User: The target is an HD domain-containing protein.

Target sequence: MINRLHMAMIELYKGDAKRIQHFCKVHSYAKLIAQMENVDDKCLFIIETAALTHDIGIHTCEEKYGECGGKLQEKEGPAIAAGLLDRLGFDSEVSERVQYLIGHHHTYNNIDGIDYQILVEADFLVNICDDNLTKDAALKAYNNIFKTESGKKICQEMFGL

Starting nanobody, numbered sequentially: QVQLVESGGGSVQAGGSLRLSCAASGQISSFQILGWFRQAPGKEREGVAALDRILDMTYYADSVKGRFTVSLDNAKNTVYLQMNSLKPEDTALYYCAAQRTYSHRWRGQLEYDYWGQGTQVTVSA

Predicted structure:
């Protein structure tokens, strides 16, 4: 089911290799962190689903607004994810949690649950590298964002912290 | 409910300095990006400077780098814009803005949840 979702996201973002590579990387890190933290199977499924779909709103935002940042993604993404997940036959409970995660994935105060925390950490691991942030900025993100033992370890190793 | 109120605008001769203040009625610590924008007559509103509270970084438009400094006083719940070496082209209505949701697009006006009413800065030749 995750592989079907992954292919559906690639098809939806046809021609946008950079964004396809982004959600592939976020999914890989989110899955790794979740497994190392020993989350249960339902939680892992939610994390993998959210990681693949978290940026689903970007093309709609760019078409509607001419730009797309965290706020606009949180606004537009949940409804698009709801439609895709329903079409692919995802359970409503999973779809509702994934929509919540998409609608908050750039909101860092009052993070609600380990699935949400892991998604935020995985997204930061990719963005620190892709945005060419300095080692000092990576250290600030490490101190301010990362809370899981696994996510901290990965961040330290990747960026020499 | 959050309100942002700018102050410190006024008239100054070229080469002079002004310090803008933006006081927040709510908890300024809940915002992830704090930004300054300006709008000159007949032009679109543009980003001037921003403070990123997650990465502890500051960003500046190329036209103001080295002359303007954004800073935050958490105890006073206030963000500042120090403007030095002012030029006539800096004449504009200056706005304070805040993002509750984090966006790397610090210039993206639609990414900001709260806006002040603006304070006028006029720089004469």

Advisor: All structures and binding outcomes here are computer predictions, not measurements.

User: Binder G108 in CDR3 grazes target E67. Would G108R be a step backward?

Advisor: No, more like standing still, as predicted. The arginine forms a salt bridge with E67, but binder R105 loses contact with target C68. Since R105 already pairs with E67, another positive charge may add little.

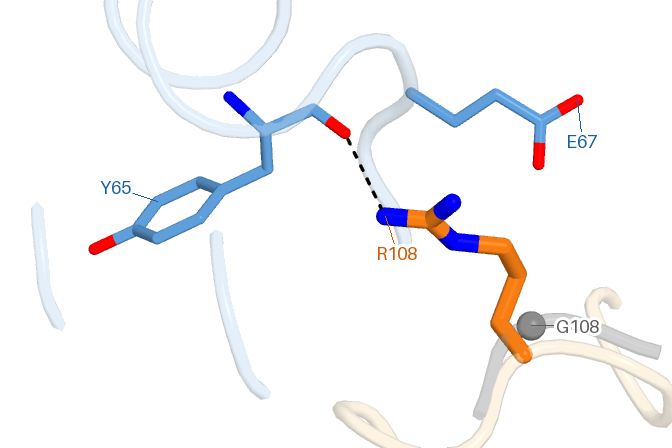
G108R beside target Y65 and E67, with the old side chain gray, the new orange and target residues blue. Only one of the repeated predictions is pictured each time, with dashes for its possible hydrogen bonds; the discussion ignores those that don't recur across predictions.

User: Binder Q32 in CDR1 hydrogen-bonds to the backbone of target H106 and Y108. Binder I54 in CDR2 rests against target Y108, F124 and I145, and binder Y112 skims target K71. How does Q32V+I54Y+Y112W fare?

Advisor: It fares worse in the prediction. Valine cannot make glutamine's hydrogen bonds, Y54 loses F124, and W112 still only skims K71. Either loss could be responsible.

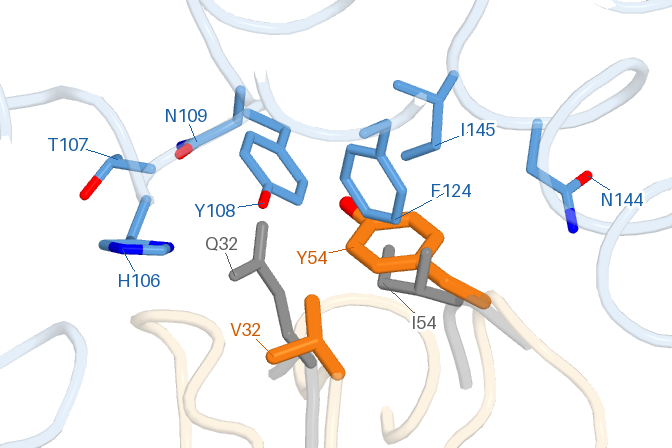
I54Y and Q32V near target H106, Y108, F124 and I145.

User: Binder Y102 lies against target Y108 and pairs backbones with target H106, which binder Q32 also bonds to. Does Q32W+Y102T outperform the working design?

Advisor: No, it is predicted to underperform badly, with no reliable binding arrangement. Tryptophan may crowd the site, while threonine gives up an aromatic ring.

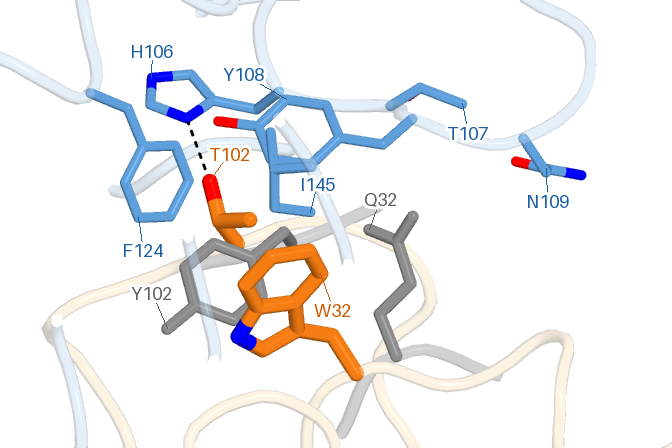
Q32W and Y102T near target H106, Y108 and F124.

User: Binder D56 forms a salt bridge with target K140, and binder T101 touches target G70, K71, E74 and H106. True or false: D56E+T101S strengthens binding.

Advisor: True, predicted binding improves, and this becomes the working design. E56 keeps the bridge and adds a hydrogen bond to target N144, while S101 hydrogen-bonds to target E74 and T107. Longer reach and a less hindered hydroxyl may both help.

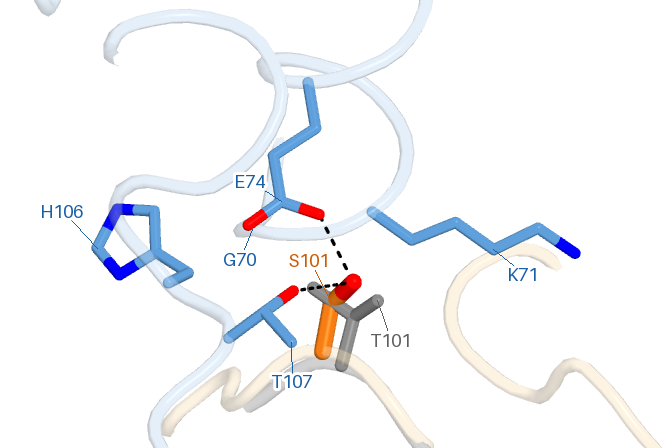
T101S among target K71, E74, H106 and T107.

User: Binder L55 sits against target L133 and A141, binder R100 brushes target H106, T107 and N109, and binder Y112's backbone now bonds to target K71. Does L55N+R100I+Y112L retain less affinity?

Advisor: Yes, far less is expected, and no dependable complex emerges. Polar asparagine plausibly suits that hydrophobic patch poorly, though the other edits may contribute.

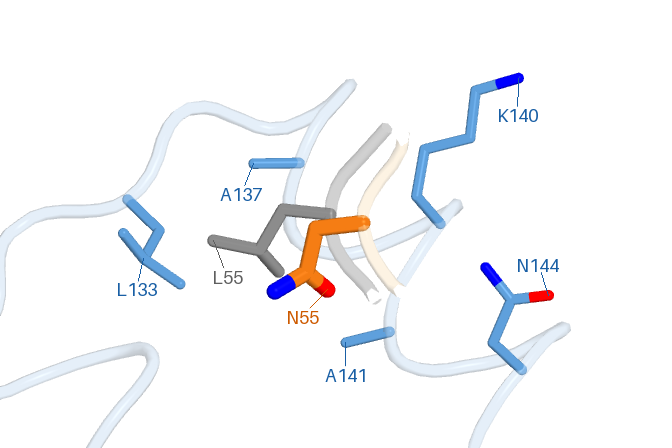
L55N, overlaid on the earlier design's pose, near target L133 and A141.

User: Binder M57 grazes target A137, binder R105 pairs with target E67, and binder Y112 bonds to target K71. Does M57E+R105L+Y112T impair binding?

Advisor: Yes, predicted binding is severely impaired, with no trustworthy placement. Leucine cannot form the salt bridge, and glutamate brings charge toward a nonpolar surface, but the effects cannot be separated.

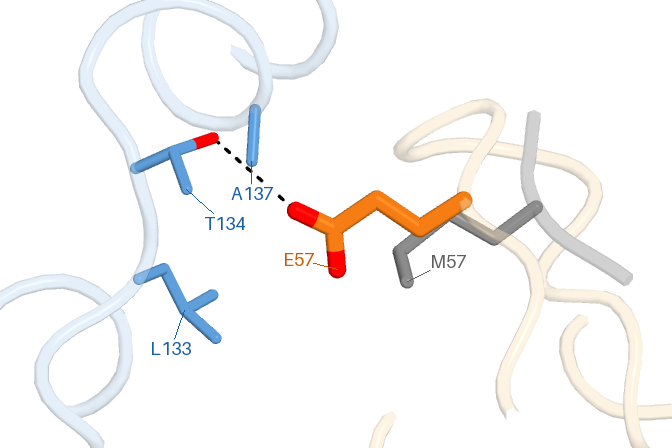
M57E near target L133, T134 and A137.

User: Binder G108 still just grazes target E67. Would G108A set the design back?

Advisor: No, predicted binding stays about level. Alanine also hardly reaches E67, and binder L110 loses contact with target L72. A methyl group apparently offers the acid little.

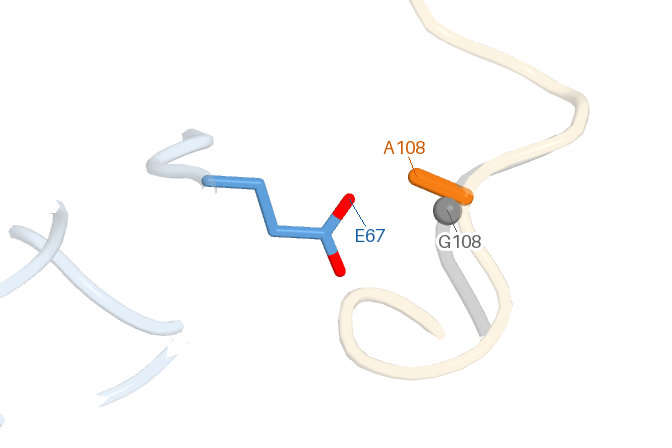
G108A beside target E67.

User: Binder H104 in CDR3 has no lasting target contact. How does H104R compare with the working design?

Advisor: It fares better in the prediction and is carried forward. Arginine lies against target D131 and forms a salt bridge, probably because its length and charge reach an acid that histidine left unused.

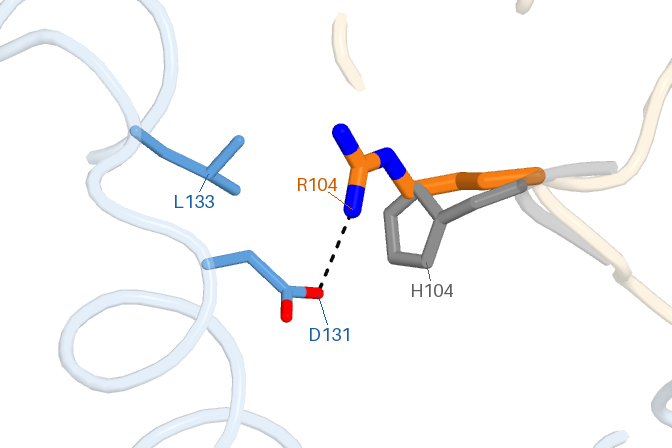
H104R near target D131 and L133.

User: Binder R100 lightly touches target H106, T107 and N109, as binder G108 does target E67. Does R100H+G108S outperform the working design?

Advisor: No, it falls far short in the prediction. S108 hydrogen-bonds to E67, and H100 skims T107 and N109. However, binder Q32 loses its bonds to target H106 and Y108, and binder I54 leaves target F124, suggesting a disturbed fit nearby.

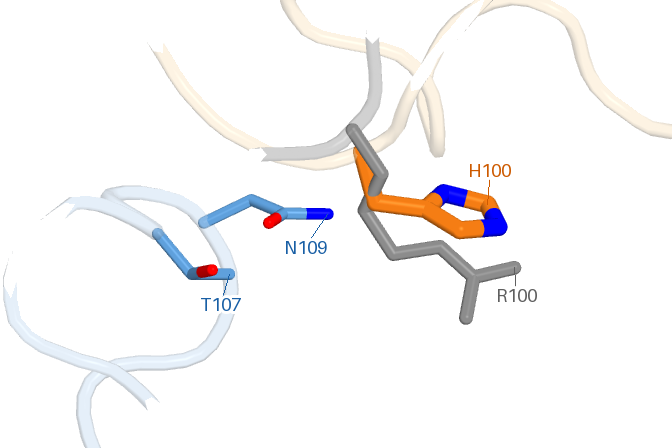
R100H near target T107 and N109.

User: Binder R104 pairs with target D131. True or false: R104G strengthens binding.

Advisor: False; predicted binding gets much weaker, and the pose becomes uncertain. Histidine managed without the salt bridge, so glycine may additionally make the loop too flexible.

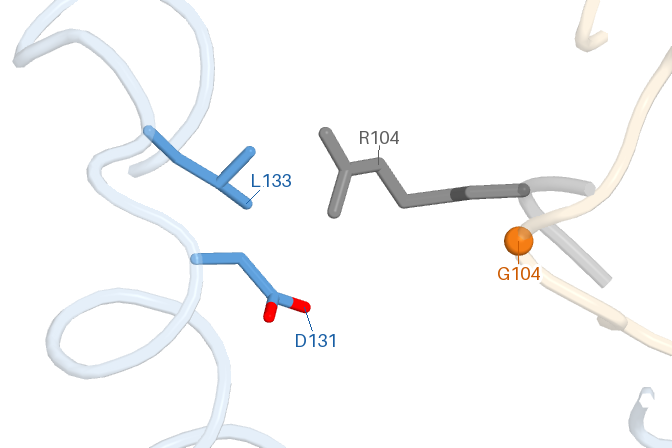
R104G near target D131 and L133.

User: Binder E56 engages target K140 and N144, binder M57 grazes target A137, and binder Y112 bonds to target K71. Does E56V+M57F+Y112V retain less affinity?

Advisor: Yes, much less is predicted, with no convincing complex. Valine cannot reproduce E56's polar interactions, a plausible cause that remains tangled with the other edits.

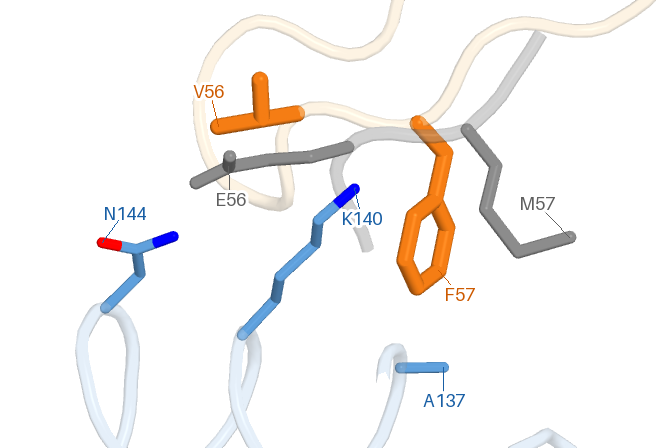
E56V and M57F near target A137, K140 and N144.

User: Binder R105 forms a salt bridge with target E67. Does R105H impair binding?

Advisor: No; predicted binding is left about intact. Histidine hydrogen-bonds to E67, so a polar partner seems sufficient here.

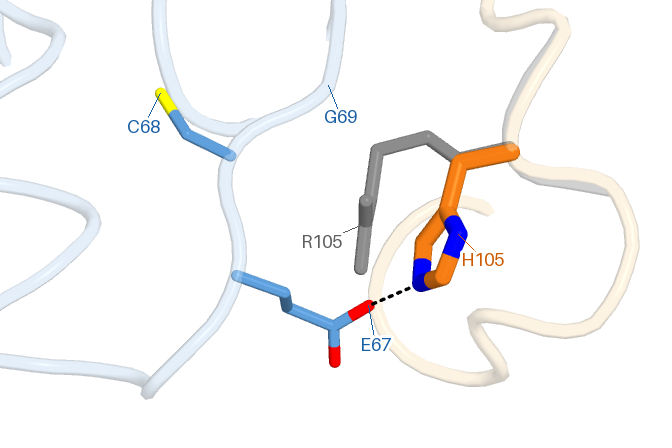
R105H near target E67, C68 and G69.

User: Binder Y102 contacts target H106 and Y108, while binder E111 hydrogen-bonds to the backbone of target G69, G70 and K71. Would Y102H+E111D be a step backward?

Advisor: Yes, predicted binding worsens sharply. H102 preserves its contacts, but D111 keeps only the K71 bond. Binder S101 and Y112 also lose bonds to target T107 and K71, respectively. Aspartate may be too short, although histidine could share the blame.

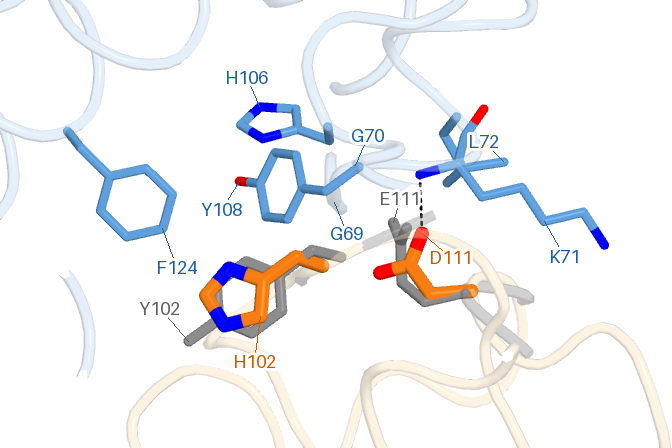
E111D and Y102H near target G69, G70, K71, H106 and Y108.

User: Binder E111 also rests against target G69 and L72. How does E111Y fare?

Advisor: Far worse in the prediction, which finds no reliable pose. A bulky ring probably cannot replace a carboxylate accepting hydrogen bonds from the target's backbone.

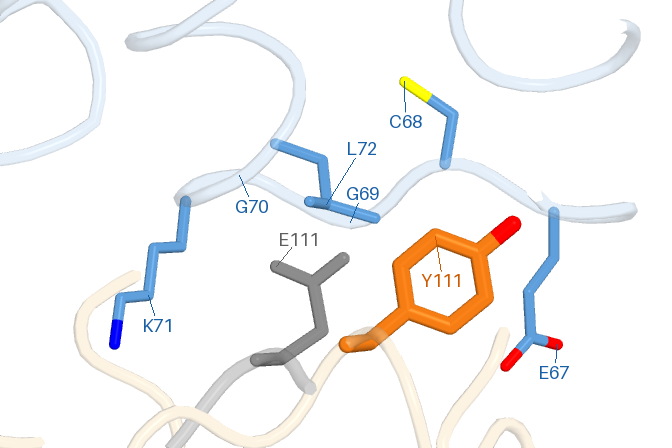
E111Y beside the target stretch from E67 to L72.

User: Binder Q32 bonds to target H106 and Y108, binder R100 brushes target H106, T107 and N109, and binder G108 grazes target E67. Does Q32A+R100H+G108S outperform the working design?

Advisor: Yes, it is predicted to outperform, and becomes the working design. A32 makes no lasting contact, H100 settles against T107, and S108 hydrogen-bonds to E67. Binder L110 and E111 also approach E67, the latter despite their like charges. Q32A alone separates this from the much weaker R100H+G108S, so it is decisive in this combination, perhaps by making room for H100.

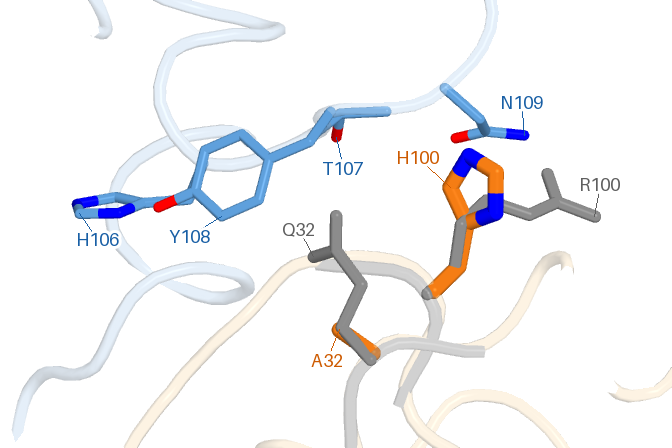
Q32A and R100H near target H106, T107, Y108 and N109.

User: Binder S103 touches target G69, and binder D113 forms a salt bridge with target K71. True or false: S103L+D113E strengthens binding.

Advisor: False; predicted binding drops steeply. L103 loses contact and E113 only skims K71. Binder H100, R105 and Y112 also lose interactions, suggesting that larger side chains displace CDR3.

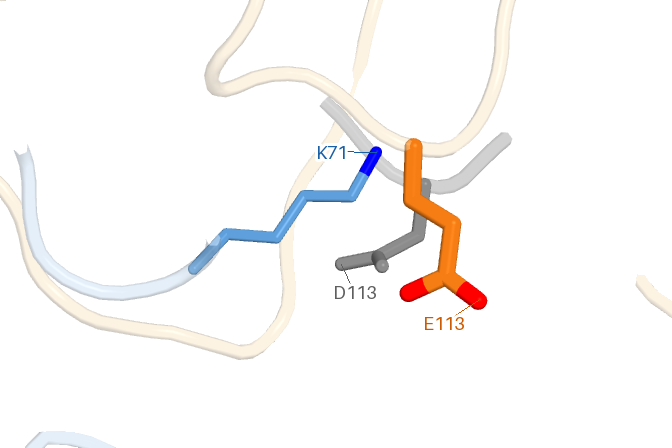
D113E beside target K71.

User: Binder L55 touches target L133 and A141, binder E56 engages target K140 and N144, and binder S108 bonds to target E67. Does L55F+E56D+S108D retain less affinity?

Advisor: Yes, far less is predicted. F55 extends its contacts to target F124, I128 and A137, but D56 lacks the N144 bond and D108 puts negative charge beside E67. Those costs may outweigh the extra packing.

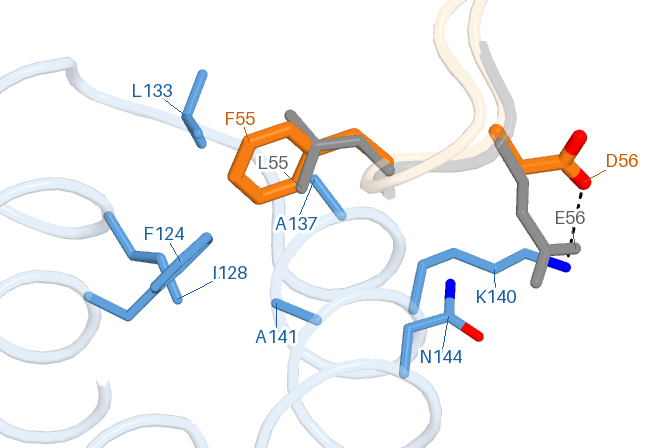
L55F and E56D near target F124, I128, L133, K140 and N144.

User: Binder E56 engages target K140 and N144, while binder R104 and R105 pair with target D131 and E67. Does E56D+R104F+R105L impair binding?

Advisor: Yes, heavily, by prediction. D56 keeps K140 but misses N144, F104 has no stable contact, and L105 lies against target C68 and G69. Leaving both target acids without their arginines probably contributes.

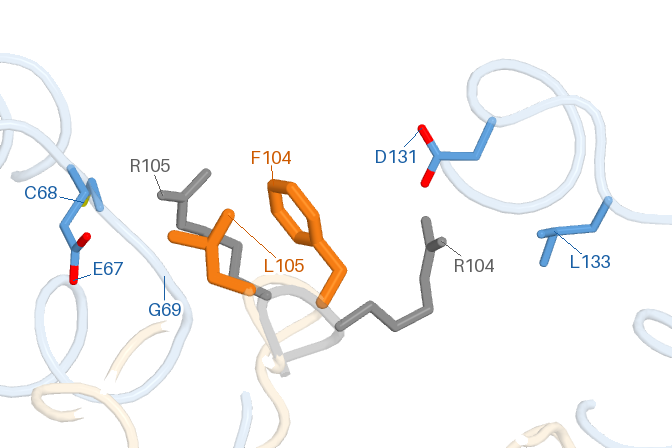
R105L and R104F near target E67, C68, G69 and D131.

User: Which design is best overall, and what does this target want?

Advisor: The best is Q32A+D56E+R100H+T101S+H104R+G108S, predicted to bind far better than the start, with a confidently modelled interface.

Final sequence: QVQLVESGGGSVQAGGSLRLSCAASGQISSFAILGWFRQAPGKEREGVAALDRILEMTYYADSVKGRFTVSLDNAKNTVYLQMNSLKPEDTALYYCAAQHSYSRRWRSQLEYDYWGQGTQVTVSA

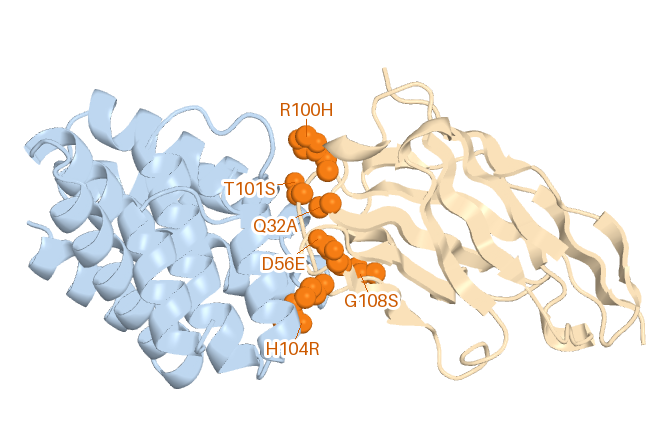
The final complex, with the target pale blue, the binder pale orange and changed side chains as orange spheres.

In CDR2, the predictions favor hydrophobic I54 and L55 against target Y108, F124, I145, L133 and A141, with E56 reaching target K140 and N144.

In CDR3, they favor glutamate at 111 for the target's G69 to K71 backbone and arginine at 104 for target D131. Target E67 suits polar partners: arginine or histidine at binder 105, and serine at 108 when combined with H100 and A32. The best design also has small serines at 101 and 103, Y102 against target H106 and Y108, L110 against target Y65 and L72, and Y112 and D113 holding target K71.

The predictions argue against glycine at binder 104, tyrosine at 111, and H100 plus S108 while Q32 remains. More tentatively, since these edits came in groups, they discourage shortening E56 or E111, enlarging S103 or D113, placing an acid at 108, and replacing charged contacts with hydrophobic side chains.